Designing a nanobody against a DNA repair methyltransferase

Our target was the methylated-DNA--[protein]-cysteine S-methyltransferase of Methanocella sp. CWC-04, from a family that repairs DNA by moving alkyl groups onto a cysteine.

Target sequence: MVLELEGDVIKKLSFQSEKPNIRRTSSEVVKDLEEYFDTGKIDMSKYRTDLSGLTEFEKRVLKATSDIPPGKTMAYSEVAKAAGNPGAARAVGNVLAKNPFPVIIPCHRVVAKNSIGGFTGDINVKIALLKLEGAIKQ

Starting nanobody: QVQLQESGGGLVQAGGSLRLSCAASGNTLSILLTGWYRQAPGKEREFVAGILGTPTLYADSVKGRFTISRDNAKNTVYLQMNSLKPEDTAVYYCAADDVLRRLNYWGQGTQVTVSS

The predicted pose of the binder on its target:
Amino acid sequence: MVLELEGDVIKKLSFQSEKPNIRRTSSEVVKDLEEYFDTGKIDMSKYRTDLSGLTEFEKRVLKATSDIPPGKTMAYSEVAKAAGNPGAARAVGNVLAKNPFPVIIPCHRVVAKNSIGGFTGDINVKIALLKLEGAIKQ
Amino acid sequence: QVQLQESGGGLVQAGGSLRLSCAASGNTLSILLTGWYRQAPGKEREFVAGILGTPTLYADSVKGRFTISRDNAKNTVYLQMNSLKPEDTAVYYCAADDVLRRLNYWGQGTQVTVSS
């Protein structure tokens, strides 16, 4: 796995497809991702991400989402309130569906009041991540 | 790029067992949600079981009968299917979900047929 960095900012996630040459990308981020998938306890939101091209509302939603620690969840309405736009829970869902850095920005931790909520792609990914973090029971 | 190869399908009597294997090449399975879906004739593809790190997930219809496991050294995921029923008859597809890139990979499928 190879991360594209500019300074301390994660620009892109990619997999190494060529050869096993040692890369000069940040091995700390890669090591933490591997430990996160092993334990569910690493707070990957400590890393900065490139959100250029997003609106101010979209950035506020992703920032509020990044503040949710592993093992905890927030409702869509609470994220909307934290982003400065109470009542915008549907708009929060739309922003999270387009999250460019899943796991690092933990959109899987945003849930509906009475259900796990939605997830772009396979809902079983969301369930697995929440189980890994201990936010929901096996 | 991940390539998935299923094996272990076949014909079995009701109450019998089969073990499906899904060998991956290209990427390690430890960072992918890997599992099985199945599709019976005339039905939509449905989730069967999955594994990501330590947690496992099962559809309600297979809980207690099917067990998913992973061998990281062989980069292979297994589905042990016990107490098989005719309604388990389907094409079983291995799938891997790259959570970080939102990319899905699918195998070609393997037929499981459970006769009464």

The site brought together the target's helical residues L33, F37 and N124 to L132 with nearby loop residues such as F15, V103 and D122. Both chains are numbered sequentially, without an antibody scheme. Every structure and every judgment of binding here came from computation, with nothing measured. Each variant was built from the best design so far, the incumbent, and compared with it.

1. G53H+L100I was predicted to bind far worse. In the binder, CDR3 residue L100 had nestled among target M1, L13, L33, F37 and V103, while G53 in CDR2 just grazed F37. The variant could not be placed reliably. A bulky histidine or isoleucine's earlier branch might have spoiled the fit, but we could not tell which.

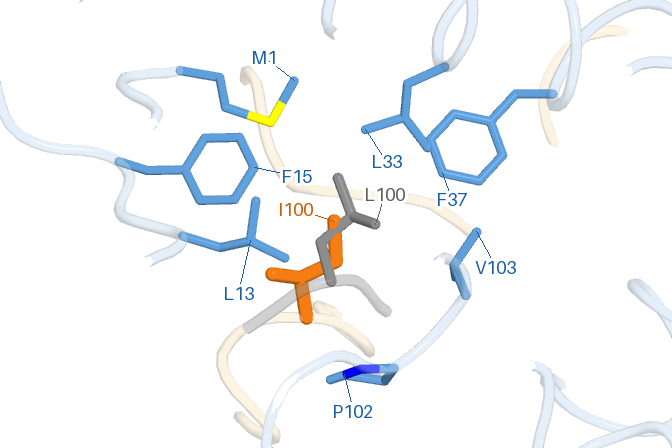
L100I is shown near target M1, L13, L33, F37 and V103, with the old side chain gray, the new one orange and target residues blue. Throughout, dashed lines are the polar contacts of just the one model drawn; the description keeps to bonds found in a majority of the models.

2. L33D+R101N was strongly disfavored by the calculation, which found no dependable binding arrangement. The binder's L33, in CDR1, had rested against target N124 and V125, and its R101 against target F15. Both replacements offered less nonpolar surface, and aspartate may also have been costly to bury.

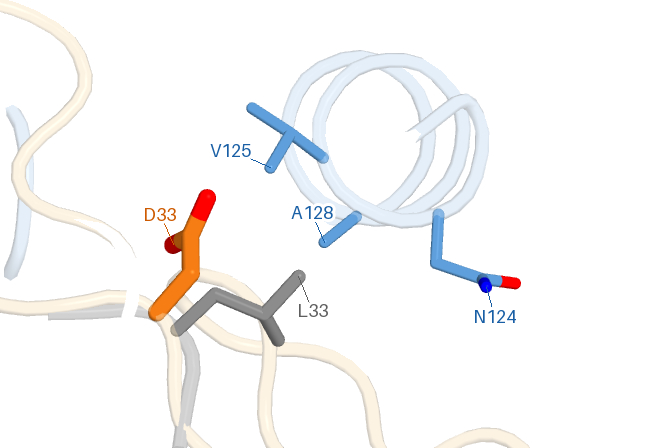
L33D is shown near target N124, V125 and A128, with the variant overlaid on the earlier pose.

3. I31L+D97R underperformed in silico. CDR1 residue I31 had touched target F15 and F37, whereas leucine found no consistent partner. In CDR3, D97 had sat against target V125, near the like-charged D122. Arginine instead formed a salt bridge with target D38 and met F37, hydrogen bonding to its backbone. The nanobody had docked differently, so these attractive contacts belonged to another arrangement altogether.

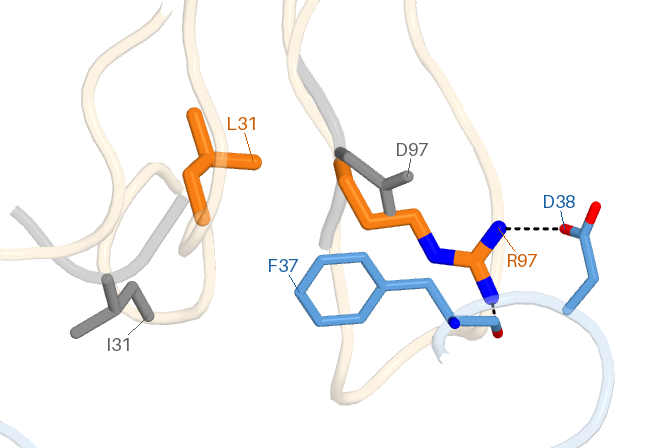
I31L+D97R is shown with target F37 and D38, the old binder overlaid on the new pose.

4. With D97Y+D98E, the modelled interaction was essentially unchanged. Tyrosine removed the negative charge near target D122, lay against G121 and V125, and hydrogen bonded to the T120 backbone. Glutamate touched target F15, as aspartate had. The contacts did not explain the lack of a gain, and the starting design remained the incumbent.

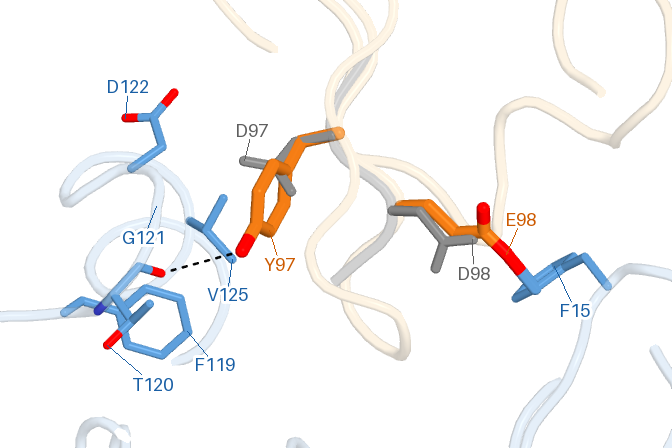
D97Y+D98E is shown with target F15, T120, G121, D122 and V125.

5. L52I+P55I, both in CDR2, left predicted binding about level. At binder position 52, isoleucine kept target F37 but gave up A128 and L129. At 55, it added A128 to proline's contacts with target K131 and L132. A loss and a gain may have cancelled, and neither substitution was kept.

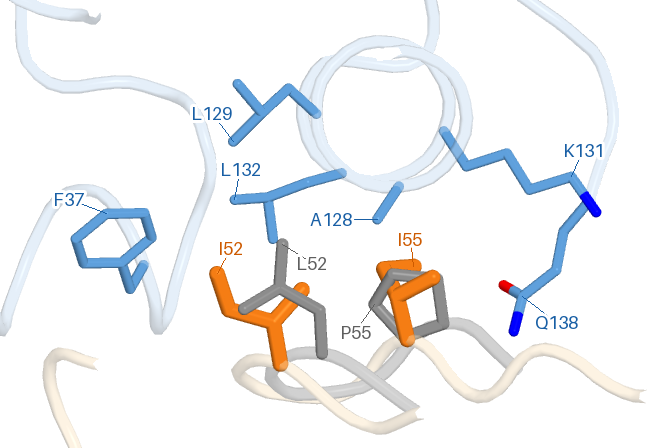
L52I+P55I is shown with target F37, A128, L129, K131 and L132.

6. D97S was predicted to boost binding. Aspartate had held a negative charge near target D122, and serine made a hydrogen bond to that same residue. A small, neutral side chain plausibly relieved the repulsion without the bulk of arginine or tyrosine. This variant became the incumbent.

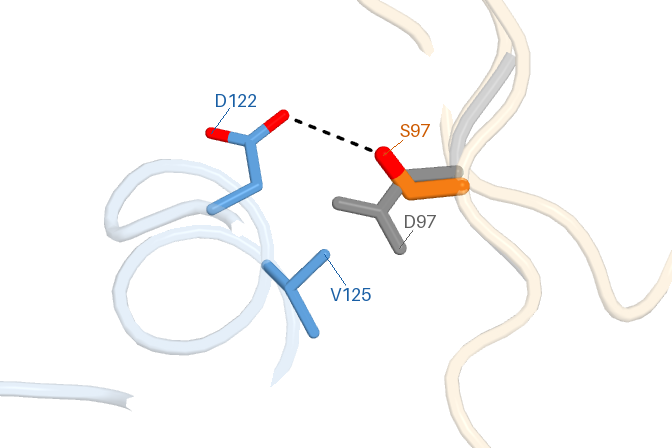
D97S is shown beside target D122 and V125.

7. T56A+L100E was predicted to diminish binding sharply, and no credible complex emerged. CDR2 residue T56 had hydrogen bonded to target K131 through its backbone, which alanine could in principle also do. Binder L100 had lain against target L33 and V103. Putting a charge into those oily surroundings was the likelier culprit, though it was not tested alone.

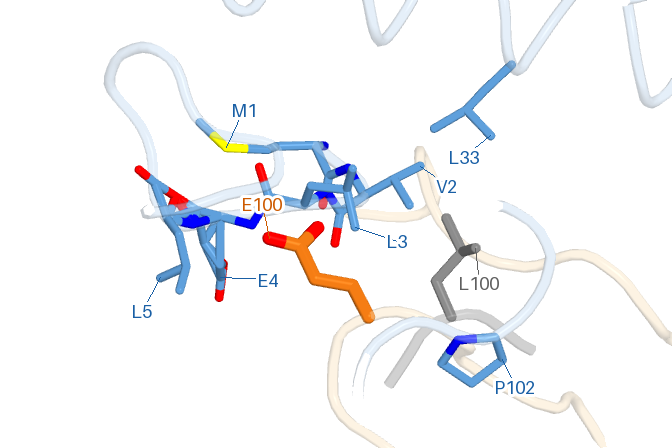
L100E is shown near target M1, L33 and P102, with the variant overlaid on the earlier pose.

8. With G53A+P55L, the modelled interaction got weaker. Alanine skimmed target F37 just as glycine had, while leucine kept K131 and traded L132 for A128. The whole nanobody shifted, separating its I31 from target F37 and its L52 from A128 and L129. The cost may therefore have been paid away from the substituted positions.

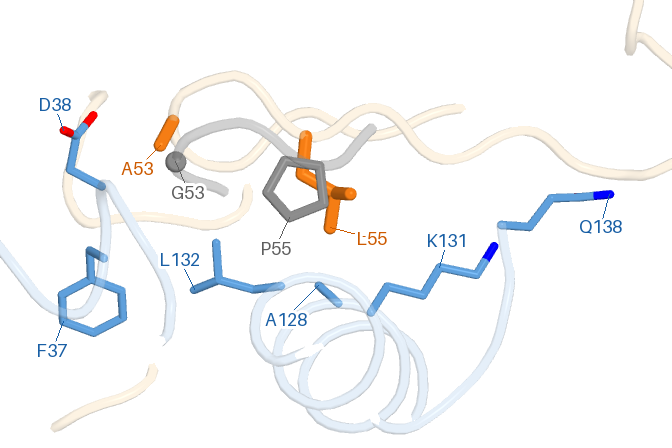
G53A+P55L is shown with target F37, A128, K131 and L132.

9. I31M outperformed the incumbent in silico and replaced it. Isoleucine had reached only target F37, but methionine also met M1, L33 and E34. Its long, flexible chain apparently covered surface that branched residues could not. Elsewhere, binder V99 gained contact with target V103, and S97 lost its hydrogen bond to D122, so the improvement came even without that bond.

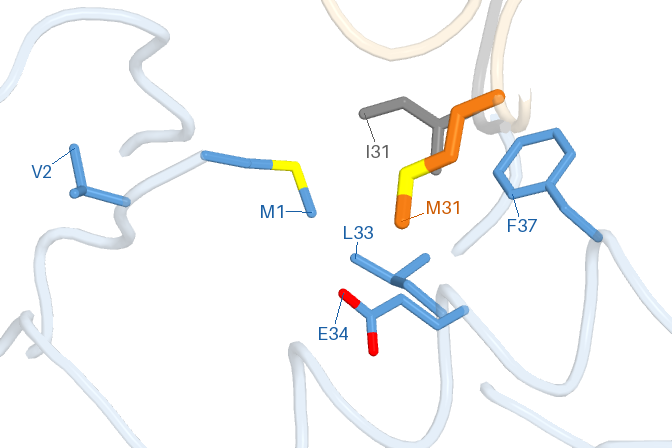
I31M is shown with target M1, L33, E34 and F37.

10. M31L+L33S was predicted to bind much worse, leaving no trustworthy model of the complex. It removed methionine's reach across target M1, L33, E34 and F37, along with the leucine that had covered target N124 and V125. Either change could have mattered, since leucine at binder position 31 and a polar residue at 33 had each appeared in an earlier setback.

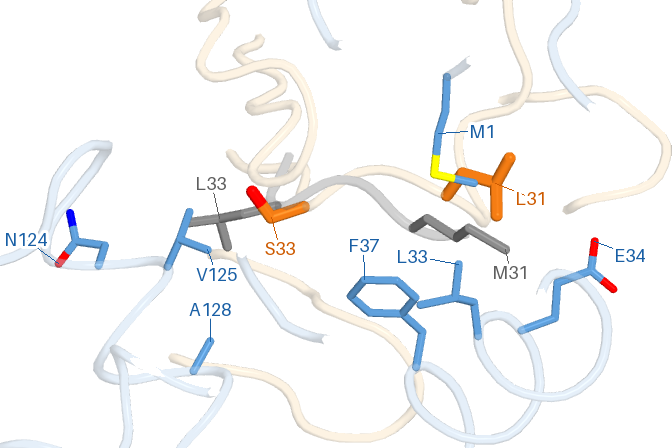
M31L+L33S is shown with target M1, L33, E34, F37, N124 and V125.

11. L52K was heavily disfavored by the calculation. The binder's leucine had sat among target F37, A128 and L129, and with lysine the nanobody could not be positioned with any certainty. This substitution stood alone, and it suggested that the nonpolar patch had no way to accommodate a charge.

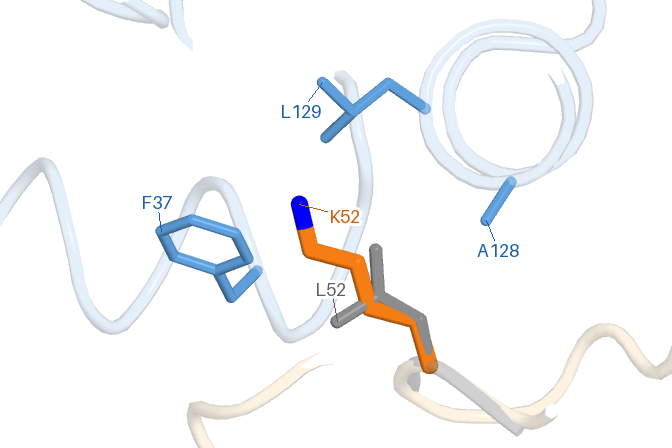
L52K is shown near target F37, A128 and L129, with the variant overlaid on the earlier pose.

12. L57F+L100F underperformed in silico. In CDR2, the ring at 57 kept target A128 and picked up K131, but lost N124 and I127. Binder F100 touched the same residues as leucine had, and binder N27 came away from target F15. The larger rings may have fitted less comfortably, although their effects could not be separated.

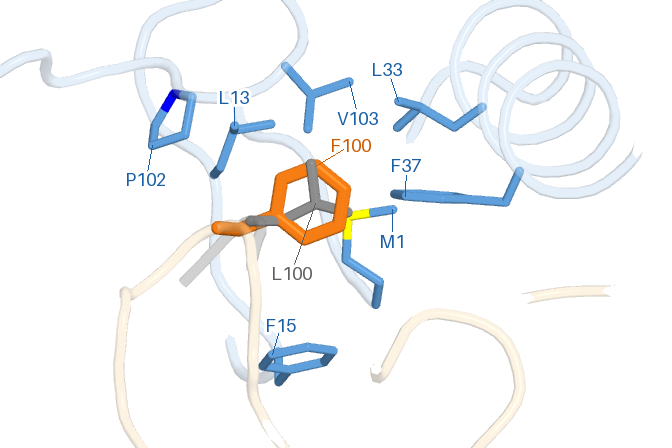
L100F is shown among target M1, L13, L33, F37 and V103.

13. L52I, this time alone, was predicted to diminish binding. Isoleucine held on to target F37 and A128 but again missed L129, and a new contact between binder L57 and target K131 did not compensate. Because the two side chains are similarly hydrophobic, shape seemed to matter here as well.

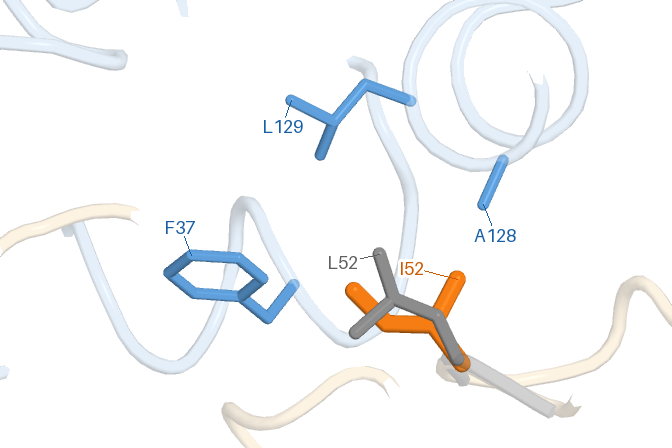
L52I is shown with target F37, A128 and L129.

14. With S97D+Y105R, the modelled interaction weakened. Serine had only brushed target D122 and V125, and aspartate brought back the like charge near D122. At the end of CDR3, Y105 had lightly touched target F15, while arginine made no lasting contact. Binder V99 also left target V103. The result agreed with variant 6, though arginine may have contributed.

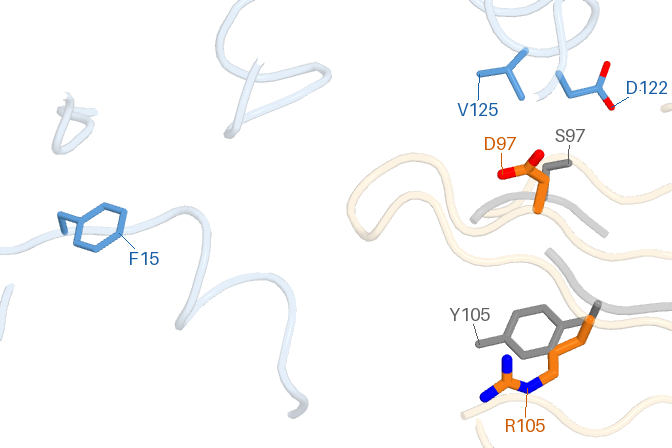
S97D+Y105R is shown with target F15, D122 and V125.

15. P55K+Y105R was predicted to bind worse. Lysine kept proline's contacts with target K131 and L132, but placed a positive charge near another. R105 again found no stable partner. Target F15 gained binder L100 and lost N27, and binder M31 slipped off target L33. Y105R had now featured in both of its disfavored pairs without being tested alone, so we could not assign the blame.

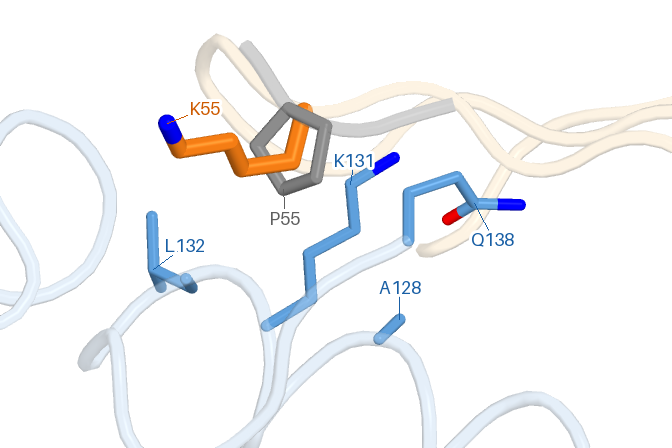
P55K is shown near target A128, K131 and L132.

16. P55V+V99A was favored by the calculation and became the incumbent. Valine added target A128 to the contacts with K131 and L132. In CDR3, V99 had pressed against target V103 and V125, whereas alanine only grazed these and P102. Binder L57 gained target K131, and N27 lost F15. Better coverage of the helix or less crowding in CDR3 could each have helped.

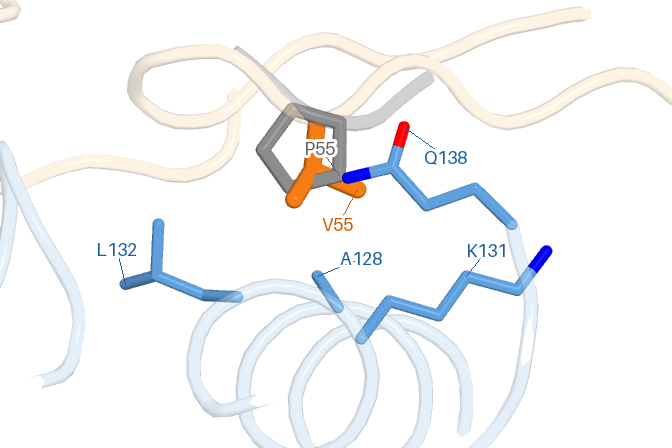
P55V is shown with target A128, K131 and L132.

That variant was the best overall, carrying I31M+P55V+D97S+V99A. It was predicted to bind far better than the start, with a confidently modelled interface.

Final nanobody: QVQLQESGGGLVQAGGSLRLSCAASGNTLSMLLTGWYRQAPGKEREFVAGILGTVTLYADSVKGRFTISRDNAKNTVYLQMNSLKPEDTAVYYCAASDALRRLNYWGQGTQVTVSS

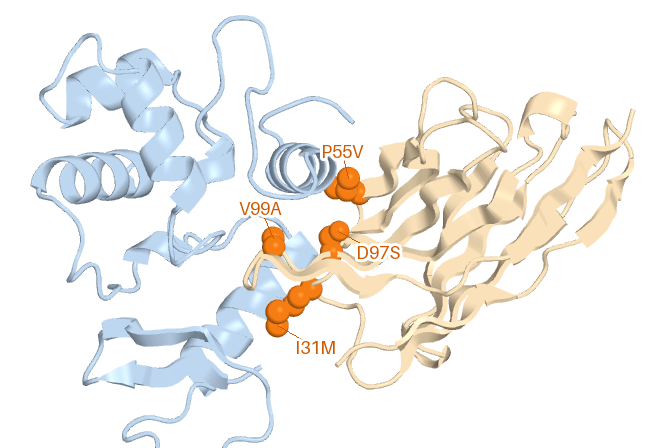
The final complex is shown with the target pale blue, the binder pale orange and the side chains that differ from the start as orange spheres.

So what did this target want from a binder? The predictions favored hydrophobic side chains of particular shapes. Methionine at binder position 31 spanned target M1, L33, E34 and F37. Leucine at 52 met target F37 and A128, and leucine at 100 sat among M1, L13, L33, F37 and V103. Binder L33, F47, V55 and L57 covered the target helix from N124 to L132, although V55 was favored only in combination with A99.

Around these, binder Y37 hydrogen bonded to target D122, R101 rested on F15, and R102 hydrogen bonded to T120 and the backbone of A97 and N99. Near target D122, the predictions favored a small, neutral serine at binder position 97.

The clearest things to avoid were aspartate at binder position 97 and lysine or isoleucine at 52. Paired substitutions also cautioned, less firmly, against polar residues at 33, leucine at 31, arginine at 105, and replacing G53 or L100. Above all, the predictions favored well-fitted nonpolar contact without a repelling charge beside it.